# Mutations in a minibinder against a Bacteroidales phage integrase SAM-like domain-containing protein

The target is a phage integrase SAM-like domain-containing protein from Bacteroidales.

Target sequence: MKNHNDTVSAPEALTIEDSNQAAPNVIDPAPTAEETISEPSEYEVMRTNAIAKKNHVIQTKLEKALNYTKQTMVAYMSEEDLNRLYAYIVEYSSGDTLQKISPVKVDSQLKSIDIMYFGWNIGKAFGRKRVHTATFIKNVFAHTLRDLEISTIEHKMSHTESVCHIKLNGNLS

Starting binder sequence: SRREELAALAKELFDMRRELNRVYDEFEAANPDGSREAARIFAEMSERYNGFLQAYRRTFRAYRAEQ

Folding the sequences together gives this model.
């Protein structure tokens, strides 16, 4: 048999398949106690769990924001626009600055102040600074907010106002 | 269509979150006693959810580029 890897049963793509070669059917001596040793140490379990719990806390913020968005906005948006809004919020949660986005449409009953309150609630859920939140909603809701300055949006988004459809709700808590 | 794909991803976004929450609740219920199986399942589901989020974001970026 030649020394070429041609005798390896597997393509070279994933593995020089050890036996199959590679993939799953390597004919080799089993490592000593491999299945027993394959169990993670107690430290590794603790570490994996700590990382997963930390990630869960972050992901819970996204869940709260998405549930709040659905509950709050479904009455004012088409399904298509609401699905786009969910995706914009997912991008916002990762810290991305959205560029050249197509604004979502909302029912005319929602005024600038309603959108500002929605934005404040979302931004608070993620611990974002008001300028980042104001920039986000100005772009996403440009049909309503295009003519307002970022600074105006920042200043108004936490003020209590008269009658509005969307209320400040910091206890997305 | 791209619209239908986004709608399907939105549904899956909520469905996968619900399942992760269920798995987390089982992990928390077992946590004082340190159940290794519950911890493993939670970690695996958490990793799967994170992978989905990345795929979701890539799909949406492609959707936007076609608009």
């Amino acid at each position: 048999m030649k020394n070429h890897n041609d005798t390896v049963s597997a393509p070279e793509a994933l593995t020089i398949e050890d036996s199959n070669q590679a993939a799953p059917n390597v004919i080799d001596p089993a490592p000593t106690a491999e299945e027993t040793i394959s169990e993670p140490s107690e430290y590794e379990v603790m570490r994996t769990n700590a990382i997963a719990k930390k990630n869960h806390v972050i992901q819970t913020k996204l869940e709260k924001a998405l549930n709040y968005t659905k509950q709050t906005m479904v009455a004012y948006m088409s399904e298509e626009d609401l699905n786009r809004l969910y995706a914009y919020i997912v991008e916002y949660s990762s810290g991305d600055t959205l560029q050249k986005i197509s604004p979502v449409k909302v029912d005319s009953q929602l005024k600038s102040i309603d959108i500002m309150y929605f934005g404040w609630n979302i931004g608070k859920a993620f611990g974002r600074k008001r300028v980042h939140t104001a920039t986000f909603i100005k772009n996403v809701f440009a049909h309503t907010l295009r003519d307002l300055e970022i600074s105006t949006i920042e200043h108004k988004m936490s003020h209590t106002e008269s009658v509005c459809h969307i209320k400040l709700n910091g206890n997305l808590s | 269509s791209r619209r239908e794909e986004l709608a399907a991803l939105a549904k899956e976004l909520f469905d996968m979150r619900r399942e992760l929450n269920r798995v987390y609740d089982e992990f928390e219920a077992a946590n004082p006693d340190g159940s290794r199986e519950a911890a493993r399942i939670f970690a695996e589901m958490s990793e799967r959810y994170n992978g989905f989020l990345q795929a979701y974001r890539r799909t949406f970026r492609a959707y936007r580029a076609e608009q």

All structures and effects on binding described here are computed, and none has been tested experimentally.

## The binder's ends and target residues 80–88

Round 1 introduces F60K into binder helix 2, where F60 rests against target A87 and Y88. With F60K in place, predicted binding falls. The binder adopts a different pose, with K60 only grazing target E17 and D18. A charged side chain probably suits the original nonpolar patch poorly.

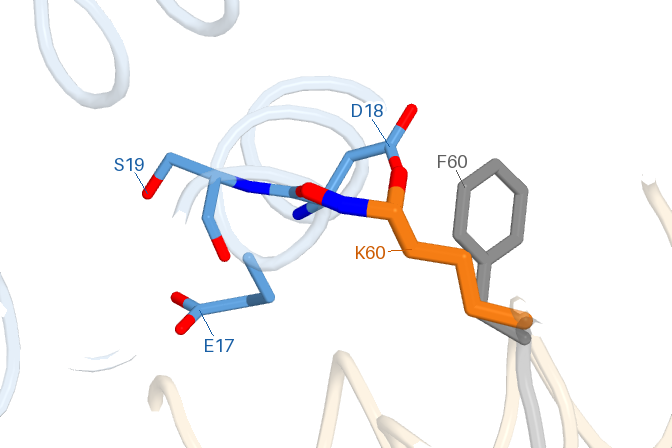
F60K with target E17, D18 and S19, showing the old side chain in gray, the new in orange and target residues in blue. In every panel, a dashed line is a polar contact in that particular model; the text follows the consensus of the predictions, so the two can differ.

Round 2 tests R3Y in helix 1, replacing an arginine that forms a salt bridge with target E80. R3Y is predicted to strengthen binding, and the variant becomes the incumbent. The tyrosine lies against target E80 and N83 and hydrogen-bonds to N83, which may more than repay the lost charge pair.

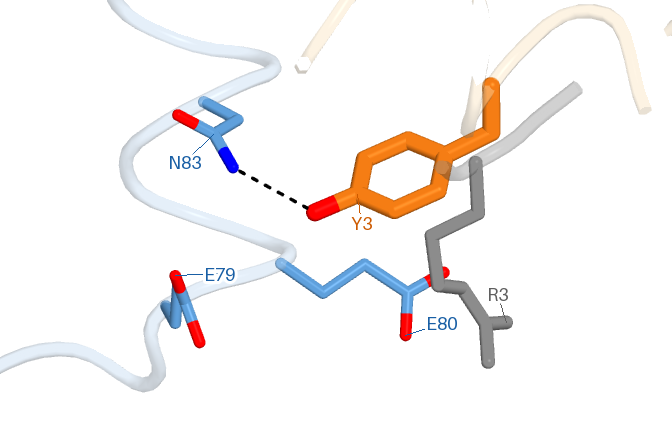
R3Y with target E79, E80 and N83.

## Helix 2 and the binder's N-terminus

Round 3 combines F42I/R48K. Binder F42 covers target A52, K53 and H56, whereas R48 has no stable partner. The pair is predicted to be strongly unfavorable. The pose shifts, I42 retains only A52, and K48 remains unengaged. Loss of the broad ring is a plausible cause, although neither mutation is tested alone.

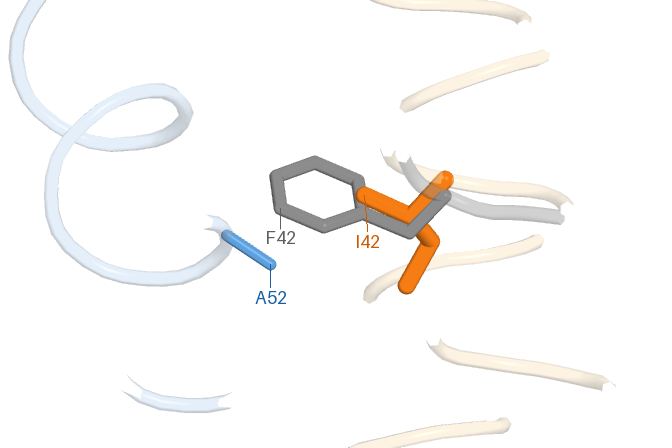
F42I with target A52.

Round 4 makes Y63F, removing the hydroxyl from a tyrosine that leans on target R84. Applied to the incumbent, Y63F disfavors binding in the model. The pose moves and F63 has no lasting target contact, suggesting that the ring alone does not stay seated here.

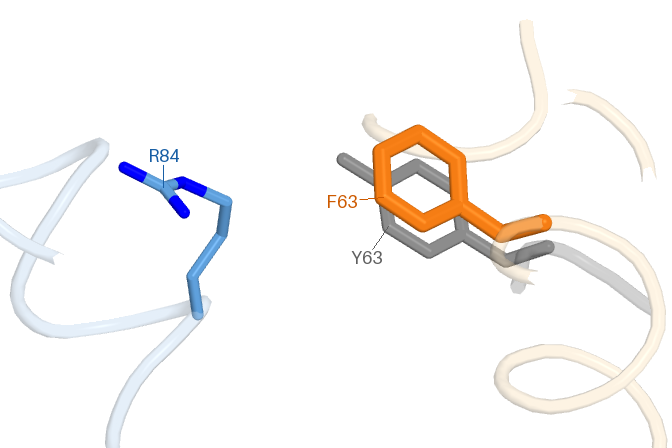
Y63F with target R84.

Round 5 reverses a charge with R2E, at a helix 1 position without consistent target contact. With R2E in place, modeled binding falls. The pose shifts, but the glutamate finds no partner either, so direct contacts do not explain the loss.

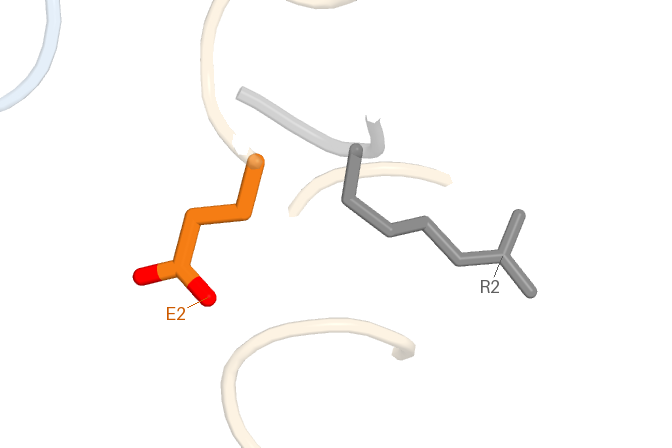
R2E, with no target residue near enough to draw.

Round 6 tests F42L, again replacing the ring that spans target A52, K53 and H56. The mutation is predicted to weaken binding. Like isoleucine, leucine reaches only A52 in a shifted pose, which suggests that this site needs aromatic breadth as well as hydrophobicity.

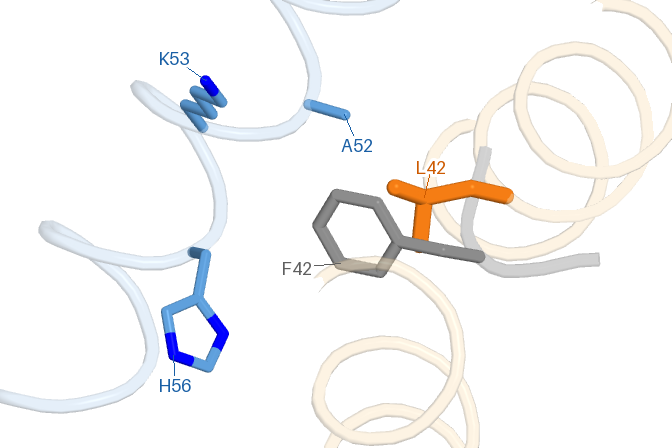
F42L with target A52, K53 and H56.

Round 7 pairs E47R/L53A in helix 2, where E47 touches target A13 and L53 meets target L62. The computed effect is strongly unfavorable. The binder takes a different pose, and neither new residue holds a contact. Removing the leucine pairing may matter, but its effect cannot be separated from the charge reversal.

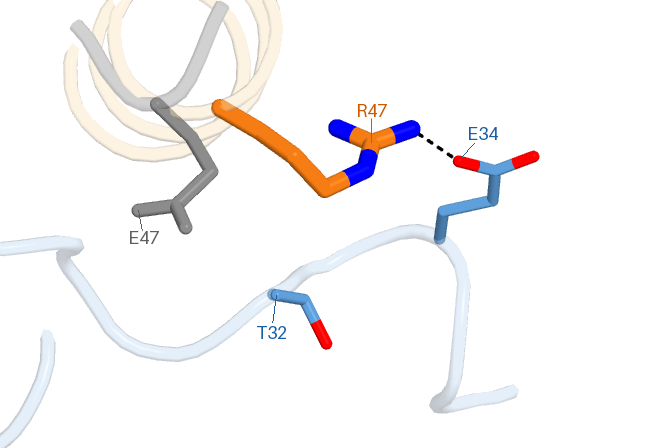
E47R with target T32 and E34.

## Along target residues 39–66

Round 8 places R17Y in helix 1. The arginine hydrogen-bonds to target H56, Q59 and T60 and forms a salt bridge with E63. Applied to the incumbent, R17Y favors predicted binding and is carried forward with R3Y. In a shifted pose, the tyrosine lies across target Q59, L62, E63 and L66. Covering the two leucines may be worth more than polar bonds that compete with water.

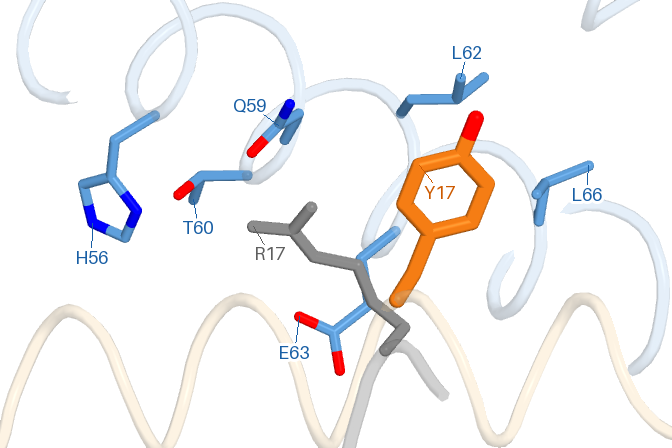
R17Y with target H56, Q59, T60, L62, E63 and L66.

Round 9 combines R36L/R57H in helix 2. Binder R36 pairs with target E39, hydrogen-bonds to the P40 backbone and touches V45, while binder R57 only skims target S94 and D96. With both mutations in place, predicted binding stays about level, and neither is kept. L36 settles against target P40, V45 and T48, and H57 meets target V90 and hydrogen-bonds to E91. These gains may be offset by the lost polar bonds and reduced packing at binder Y17.

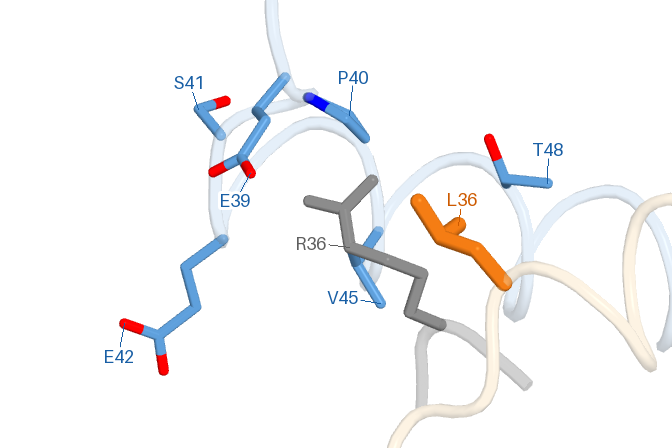
R36L with target E39, P40, V45 and T48.

## Aromatic residues at both ends of the interface

Round 10 tests Y63L. In this incumbent, binder Y63 contacts target E80 and R84 and hydrogen-bonds to E80. The mutation has essentially no predicted effect and is not retained. Leucine makes no persistent target contact, so the tyrosine's interactions appear dispensable here.

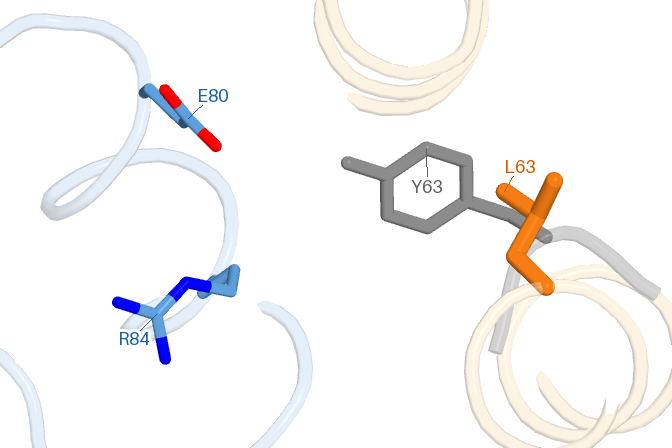
Y63L with target E80 and R84.

Round 11 introduces F60E, replacing a ring set among target R84, A87, Y88 and E91. Applied to the incumbent, F60E strongly disfavors predicted binding. No reliable pose emerges, so new contacts cannot be assigned. As with lysine, exchanging aromatic packing for a charge is the likely problem, perhaps worsened by repulsion from E91.

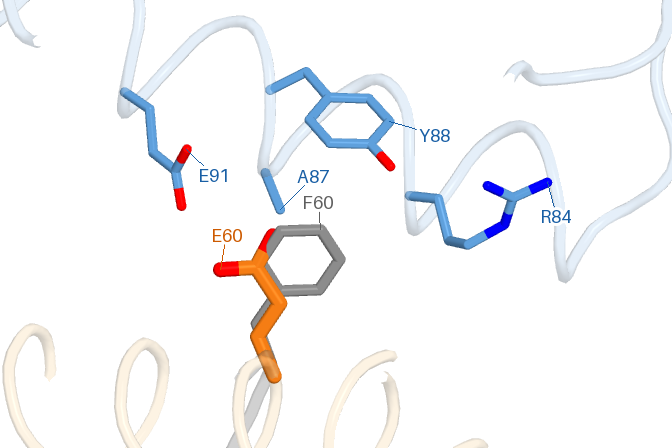
F60E overlaid on the earlier pose, with target R84, A87, Y88 and E91.

Round 12 makes Y24D in helix 1, where Y24 lies against target A52, K53 and H56. With Y24D in place, predicted binding falls sharply, and the binder cannot be placed with confidence. Aspartate is probably too short and polar to cover this patch, and it also tends to destabilize helices.

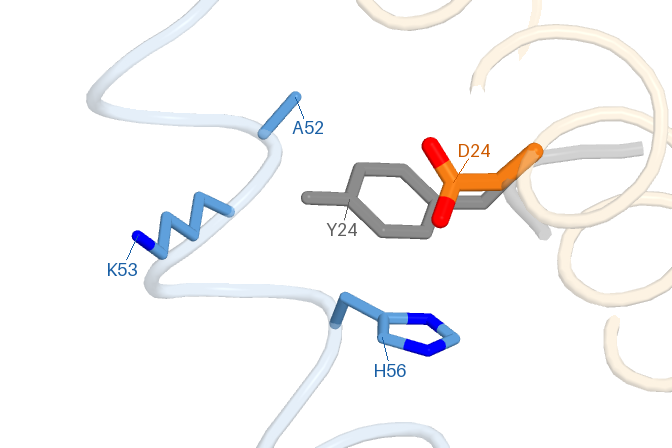
Y24D overlaid on the earlier pose, with target A52, K53 and H56.

Round 13 repeats Y63F, now that the tyrosine engages both target E80 and R84. The mutation is again predicted to weaken binding, and F63 holds neither contact. Leucine gives up the same contacts without a clear penalty, so their loss alone does not explain why phenylalanine fares worse.

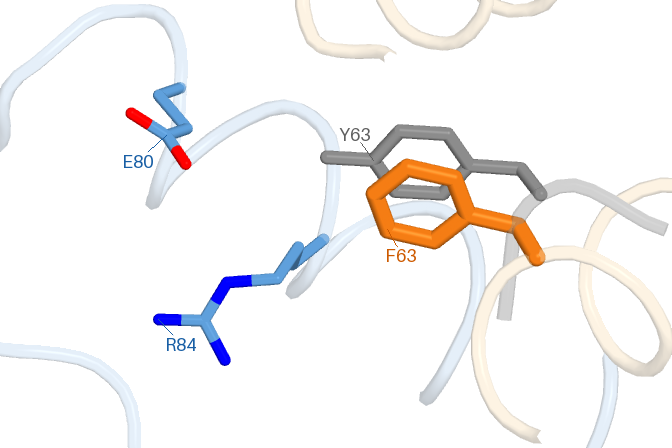
Y63F with target E80 and R84.

## The middle of helix 1

Round 14 tests L20E at a leucine that only brushes target Q59. The computed effect is about neutral, and the incumbent stands. Glutamate touches Q59 just as lightly, suggesting that the position is exposed enough to tolerate a charge.

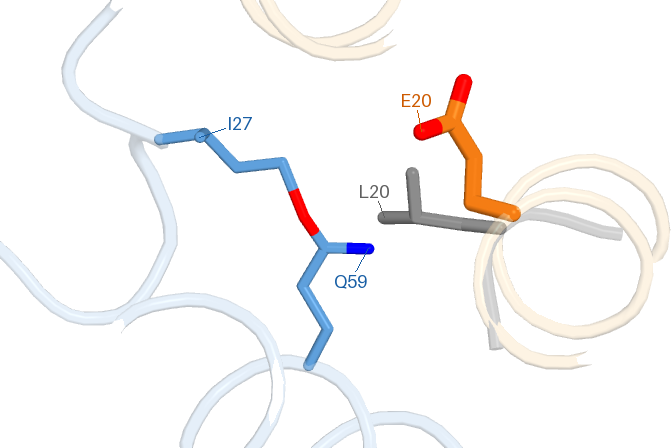
L20E with target I27 and Q59.

Round 15 combines A10I/E26A. Binder A10 scarcely reaches target N83 and Y86, and binder E26 has no regular target partner. Applied to the incumbent, the pair favors predicted binding, and both mutations are kept. I10 rests on target Y86, A26 makes no stable contact, and binder Y17 gains a hydrogen bond to target T60 while leaving L62. Isoleucine plausibly fills a gap, and alanine may stabilize the helix, but neither can be credited separately.

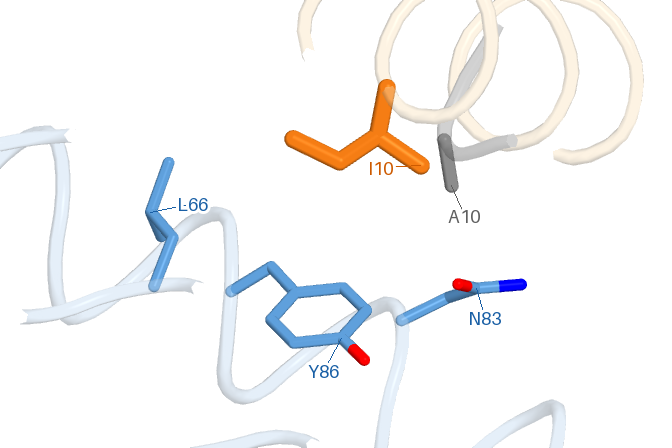
A10I with target L66, N83 and Y86.

Round 16 introduces L20T, with binder L20 now lying against target H56 and Q59. With L20T in place, modeled binding falls. The pose shifts, threonine only grazes Q59, and binder Y17 loses its bond to target T60. Since glutamate is tolerated in the previous incumbent, threonine's short, β-branched shape is a likelier cause than its polarity.

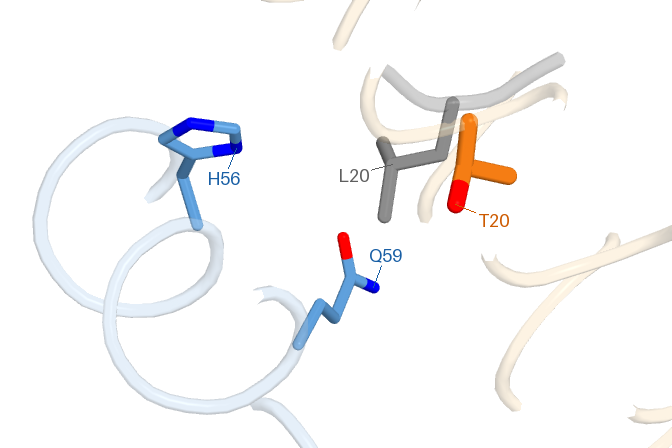
L20T with target H56 and Q59.

Round 17 tests L13F, enlarging a residue in marginal contact with target L66. The mutation is predicted to weaken binding greatly. F13 reaches target L62, L66 and V90, but the pose shifts, separating binder L20 from target H56 and Q59 and breaking the bond between binder Y17 and target T60. The ring may act as a wedge, gaining local contacts at its neighbors' expense.

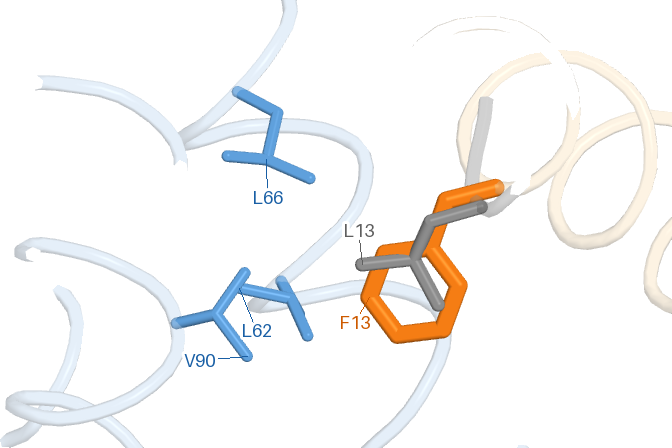
L13F with target L62, L66 and V90.

## The whole interface

The best design is the round 15 variant, R3Y/A10I/R17Y/E26A. It has a confidently modeled interface and is predicted to bind far better than the starting binder.

Final binder sequence: SRYEELAALIKELFDMYRELNRVYDAFEAANPDGSREAARIFAEMSERYNGFLQAYRRTFRAYRAEQ

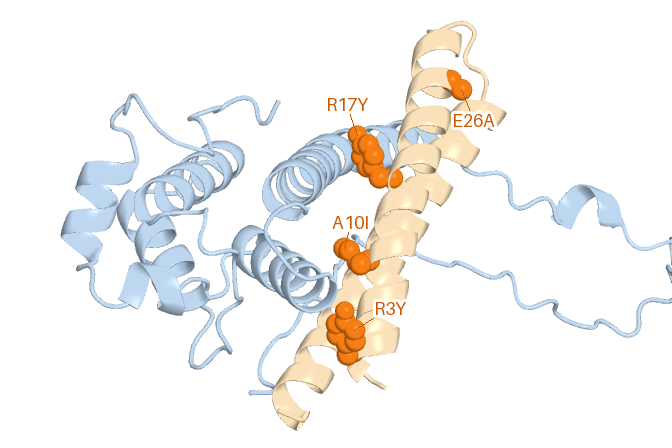
The final complex, with the target in pale blue, the binder in pale orange and side chains that differ from the start as orange spheres.

The predictions favor aromatic side chains spread along both binder helices. Binder Y24 and F42 cover the region around target H56, and binder F60 covers target A87 and Y88. Tyrosine is preferred to arginine at binder positions 3 and 17, where it combines packing with hydrogen bonds to target N83 and T60, respectively. Aliphatic side chains appear to suit binder positions 10 and 53, opposite target Y86 and L62, although the evidence comes only from paired mutations. Binder F14, Y49 and Y56 add packing, and S46 and N50 hydrogen-bond to target Q59, but these positions are untested.

The predictions argue against charges at binder position 60, aspartate at 24, leucine and probably isoleucine at 42, glutamate at 2, threonine at 20, and phenylalanine at 13 or 63. Added bulk appears useful only where it fits without unseating the rest of the interface.